Editing a minibinder against a muconolactone isomerase domain-containing protein

The target was a muconolactone isomerase domain-containing protein from Acidobacteriota.

Target sequence: MQFLVLTERKTDHFPAEEWTRERIAAEGQRVRELYGAGVVRSIWRRKDKPGAALLIEASSEAAAREAIESLPLAKLGMISFPVVTELEPYPALGPS

Starting minibinder sequence: SARAELIRKLRELFERVIFAMGLDIVEEITEEDLEEFVRDMFRRFPGLTLADVAKPSPELIEAMKRHAARLDREIARRRQ

The predicted pose of the binder on its target:
């Protein structure tokens, strides 16, 4: 099953000094691990606000949320997930 | 010196603001870009002190965010 996840950085609650090189590097490392495991299929930087868009491959919404919650910034409470939704192929591009 | 320390701290805070905005540009920022940033901050905040950088006002943070947004657009143009 595939899930769209939108994240937001809680910049209103965490001042600039909390966004350290170490924490950003740890976040990137966990994303690379999830990508290598086939759980994160794609990730994009959002241009409308601080955050990311992710395409997640998981067996359930609970598994998708567990994967996202394993992110270091998520564990620190520094990001939120306003959108987690299952996707299916758009009918016009698939066989009928 | 006190001036050099202020500049180092100012540049460090700018990096944190860039990270907070989620901009993936830190590795593409040149020394010239950072020098322009420092000039921009001293122009906007002529009496800036180490204390001001240690406990930054909302106005200072917004100025840094505006500068980072402009730099992000410039770096995107360099990539084309």
């Amino acid at each position: 099953m595939q899930f769209l996840v939108l994240t937001e950085r809680k910049t209103d609650h965490f001042p600039a000094e909390e966004w350290t090189r170490e924490r950003i590097a740890a976040e990137g490392q966990r994303v690379r691990e999830l990508y290598g495991a086939g759980v994160v299929r794609s990730i994009w930087r959002r241009k409308d606000k601080p955050g990311a868009a992710l395409l997640i491959e998981a067996s359930s919404e609970a598994a998708a949320r567990e994967a996202i919650e394993s992110l270091p910034l998520a564990k620190l409470g520094m990001i939120s997930f306003p959108v987690v939704t299952e996707l299916e192929p758009y009918p016009a591009l698939g066989p009928s | 010196s006190a001036r050099a320390e202020l500049i180092r701290k100012l540049r460090e805070l700018f990096e944190r603001v860039i990270f907070a905005m989620g901009l993936d540009i830190v590795e593409e920022i040149t020394e010239e870009d950072l020098e322009e940033f420092v000039r921009d901050m001293f122009r906007r905040f002529p009496g800036l002190t180490l204390a001001d950088v240690a406990k930054p006002s909302p106005e200072l943070i917004e100025a840094m965010k505006r500068h980072a947004a402009r730099l992000d657009r410039e770096i995107a143009r360099r990539r084309q």

All structures and binding outcomes here are computed predictions, not measurements.

The first design, Val17Arg, was predicted to be indistinguishable in binding from its parent, the starting sequence. In the binder's first helix, valine and arginine alike only grazed target Ala16. A salt bridge appeared elsewhere, between binder Asp24 and target Arg9, but brought no evident gain, and the edit was dropped.

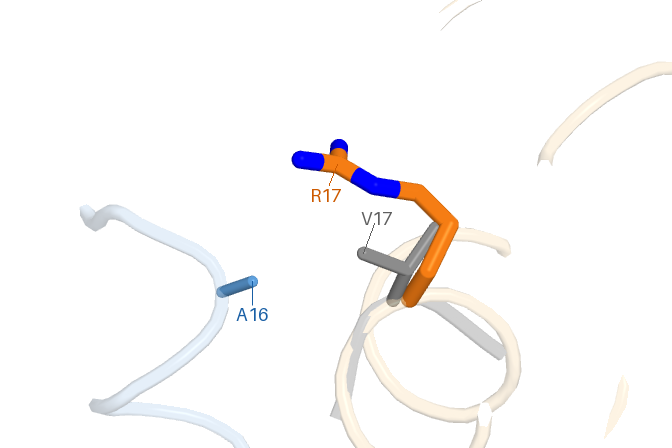
Val17Arg beside target Ala16, with the old side chain in gray, the new one in orange and target residues in blue. Each close-up shows one of several predicted models, with close polar atoms joined by dashes; only those that persist from model to model count as bonds in the text.

The Arg16His edit boosted predicted affinity. Arginine, also in the first helix, had lain against target Ala16, Glu17 and Thr20 and hydrogen-bonded to the backbone of Glu17. Histidine kept only the packing with Ala16 and Glu17, so the contacts alone did not explain the gain, though a compact side chain may cost less to hold in place. This design became the parent.

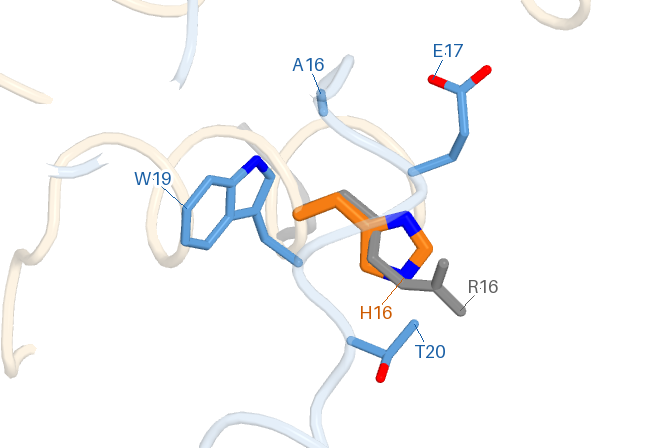
Arg16His with target Ala16, Glu17, Trp19 and Thr20.

The Asp72Glu design was expected to bind much as the parent did. From the binder's fourth helix, either acid formed salt bridges with target Arg45 and Lys47, suggesting that these flexible partners could accommodate the extra length. Aspartate stayed.

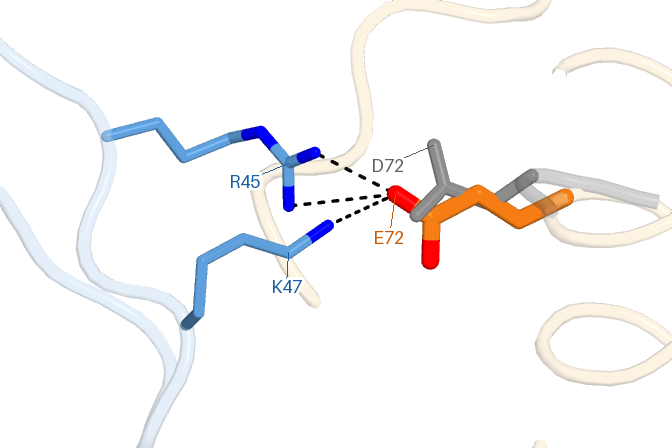
Asp72Glu with target Arg45 and Lys47.

Carrying Ala20Met, the binder was predicted to be stronger than its parent. Alanine in the first helix had touched only target Trp19, whereas methionine also reached Thr11 and Ala16. Its long, flexible, nonpolar side chain probably covered surface that a methyl group left exposed. The edit joined His16 in the new parent.

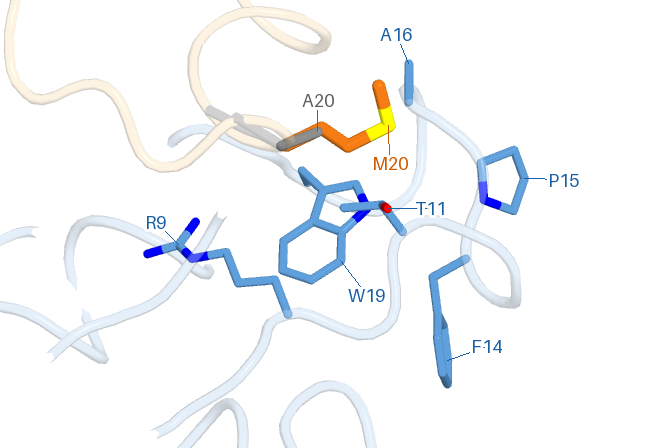
Ala20Met with target Arg9, Thr11, Phe14, Pro15, Ala16 and Trp19.

With Glu15Arg, modelled binding was far looser. Glutamate in the first helix had formed a salt bridge with target Arg21, and the variant could not be placed reliably on the target. Reversing the charge probably replaced attraction with repulsion, so the parent kept its glutamate.

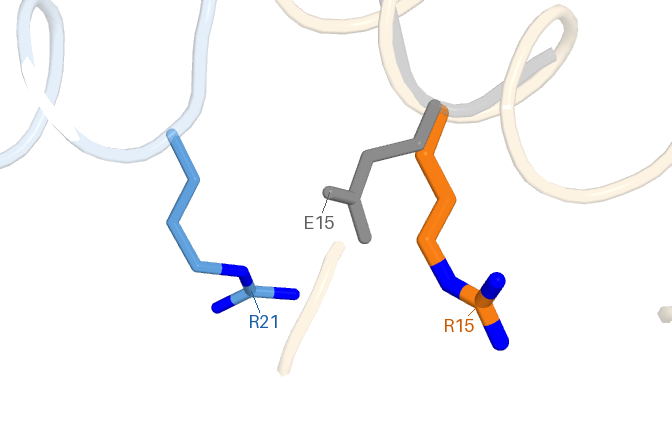
Glu15Arg near target Arg21, with the variant laid onto the parent's pose.

Phe19Val came out as probably looser than the parent. Phenylalanine in the first helix had nestled against target Trp19, Thr20, Arg21 and Ile24, while its backbone hydrogen-bonded to Arg9. Valine preserved that bond and the contacts with Trp19 and Ile24, but lost Thr20 and Arg21. It was apparently too short to span the patch, and was discarded.

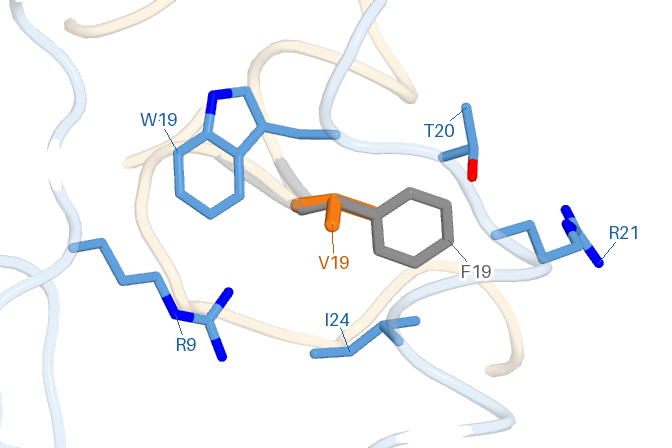
Phe19Val with target Arg9, Trp19, Thr20, Arg21 and Ile24.

The Leu23Ile edit left predicted affinity essentially intact. This binder loop residue only brushed target Arg45 in either form, so moving the side chain's branch point probably had little to affect. Leucine remained.

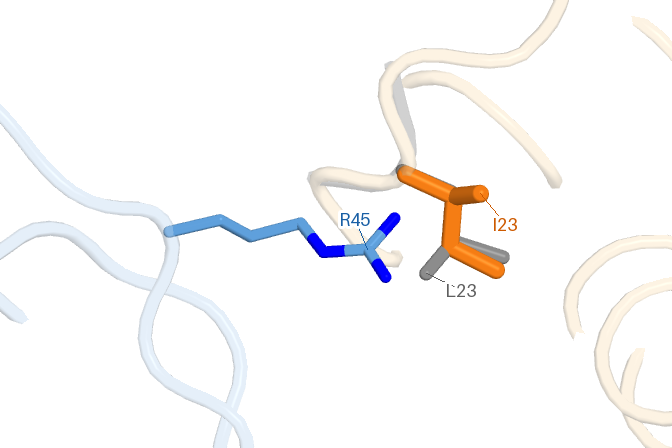
Leu23Ile beside target Arg45.

The His16Phe design was expected to bind far less tightly than the parent. Histidine had rested on target Ala16 and Glu17, but phenylalanine yielded no trustworthy binding arrangement. Since long, flexible arginine had been accommodated here, the trouble may have been a broad, rigid ring with no polar atoms. Histidine was retained.

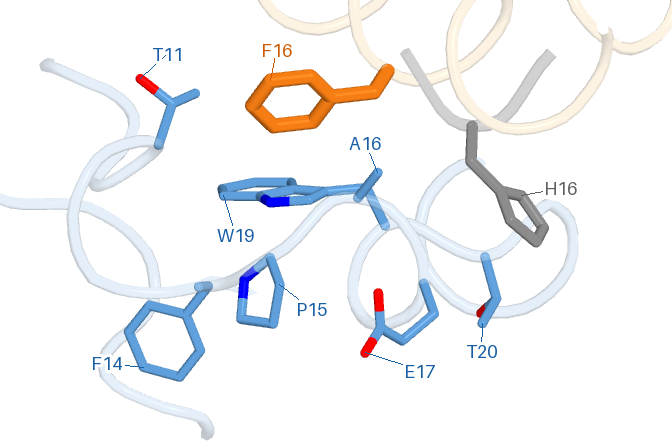
His16Phe with target Thr11, Phe14, Pro15, Ala16, Glu17, Trp19 and Thr20.

Carrying Val26Pro, the binder was predicted to be no different in strength. Both residues made only glancing contact with target Arg21, and the binder's loop seemed to tolerate proline's constrained backbone without benefiting from it. The parent was unchanged.

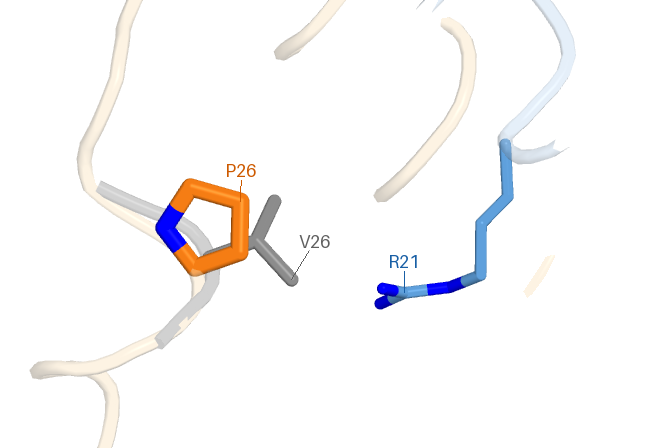
Val26Pro beside target Arg21.

With Leu23Val, modelled binding was about the same as the parent's. Valine settled against target Arg45, which leucine had merely skimmed. A closer contact in this loop was evidently not enough to help, and the edit was set aside.

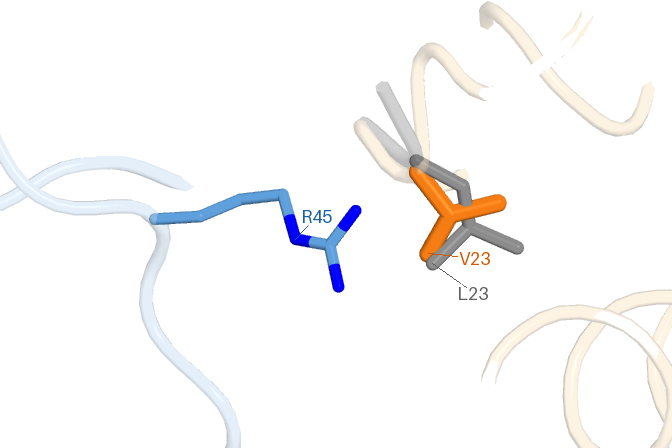
Leu23Val beside target Arg45.

Val17Phe came out as probably looser than the parent. The ring pressed against target Ala16, where valine had made only slight contact, so lost packing did not explain the decline. Arginine had been tolerated earlier, which hinted that rigid bulk was harder to fit here than flexible length. Valine stayed.

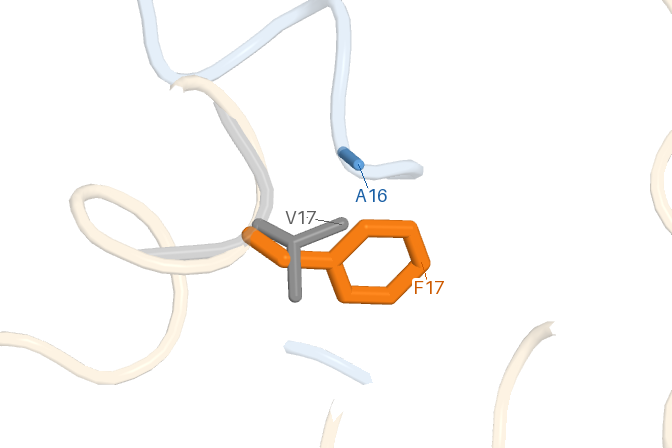
Val17Phe beside target Ala16.

The Val26Thr edit had little effect on predicted affinity. Threonine resembles valine in shape but carries a hydroxyl, and it too remained at the fringe of target Arg21. As with proline, nothing useful appeared to form, and the edit was not kept.

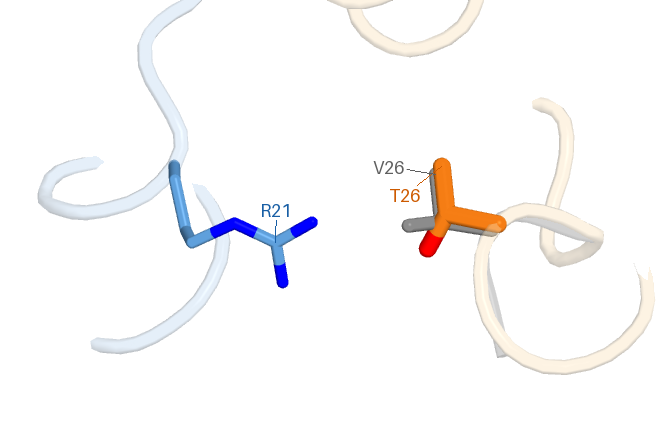
Val26Thr beside target Arg21.

The His16Asn design was expected to bind about as well as the parent. Asparagine maintained the packing with target Ala16 and Glu17, suggesting that a compact polar side chain sufficed and a ring was unnecessary. With no clear gain, histidine was carried on.

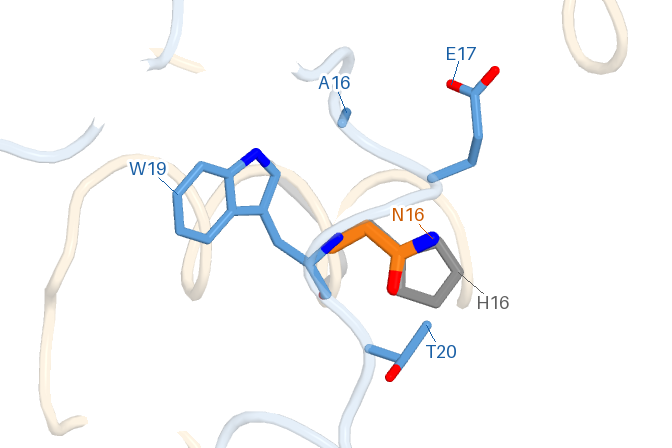
His16Asn with target Ala16, Glu17, Trp19 and Thr20.

Carrying Phe19Leu, the binder was predicted to be stronger than its parent. Leucine preserved the backbone hydrogen bond to target Arg9 and, unlike valine, the packing with Trp19, Thr20, Arg21 and Ile24. Nearby, binder Glu15 now also packed against target Arg21, and binder His16 gained a hydrogen bond to the backbone of target Trp19. Leucine may have been long enough to span the patch yet small enough to let the helix seat better. This design became the parent.

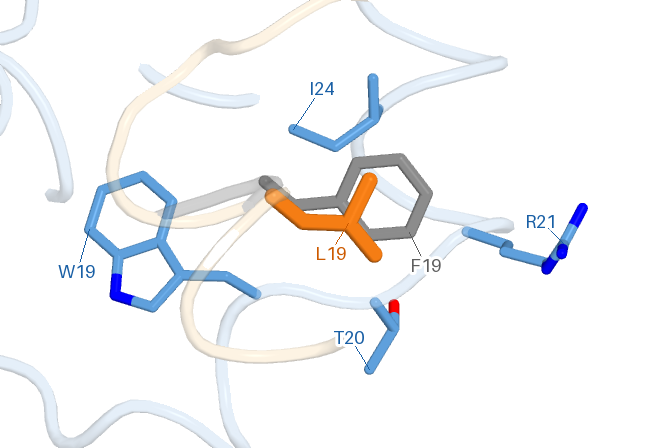
Phe19Leu with target Trp19, Thr20, Arg21 and Ile24.

With Glu27Asp, modelled binding was much like the parent's. The shorter acid still formed a salt bridge from the binder's loop to target Arg21, so exact length seemed unimportant. Glutamate remained.

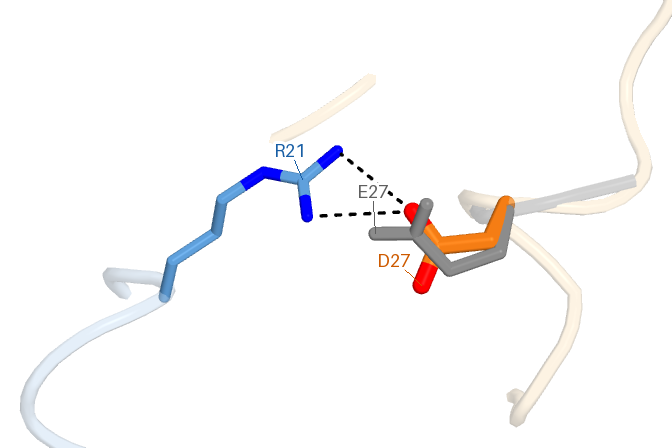
Glu27Asp with target Arg21.

Asp72Glu, revisited on the current parent, came out as probably indistinguishable from it. This time glutamate kept the salt bridge to target Arg45 but lost the one to Lys47, suggesting that the latter contributed little. Aspartate was retained.

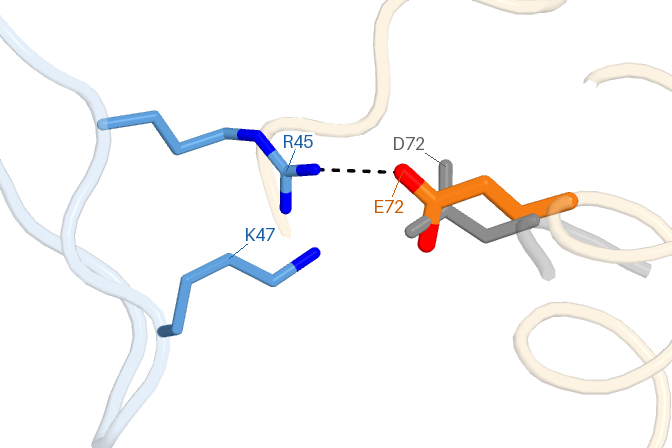
Asp72Glu with target Arg45 and Lys47.

The best design overall was Arg16His+Phe19Leu+Ala20Met. It had a confidently modelled interface and was predicted to bind far better than the starting minibinder.

Final sequence: SARAELIRKLRELFEHVILMMGLDIVEEITEEDLEEFVRDMFRRFPGLTLADVAKPSPELIEAMKRHAARLDREIARRRQ

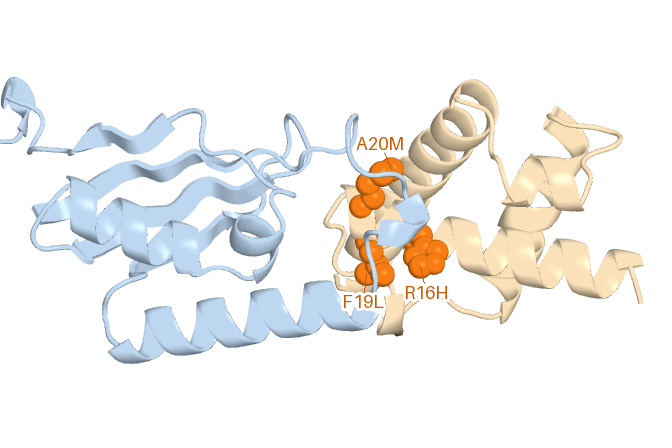
The whole final complex, with the target in pale blue, the binder in pale orange and side chains that differ from the start as orange spheres.

For this target, the predictions favored an interface carried mainly by the binder's first helix. Position 19 did best with a medium-sized nonpolar side chain, leucine, spanning target Trp19, Thr20, Arg21 and Ile24. Position 20 benefited from methionine's reach across target Thr11, Ala16 and Trp19. Position 16 preferred a compact polar residue, histidine or asparagine, against target Ala16 and Glu17.

Around that core, binder acids met the target's positive charges: Glu15 and Glu27 paired with Arg21, and Asp72 with Arg45 and Lys47. Either acid served at positions 27 and 72, although neither position was tried without its charge. Binder loop positions 23 and 26 were indifferent to the edits tried. The predictions argued most strongly against arginine at binder position 15 and phenylalanine at 16, and also against phenylalanine at 17 and a side chain as short as valine at 19.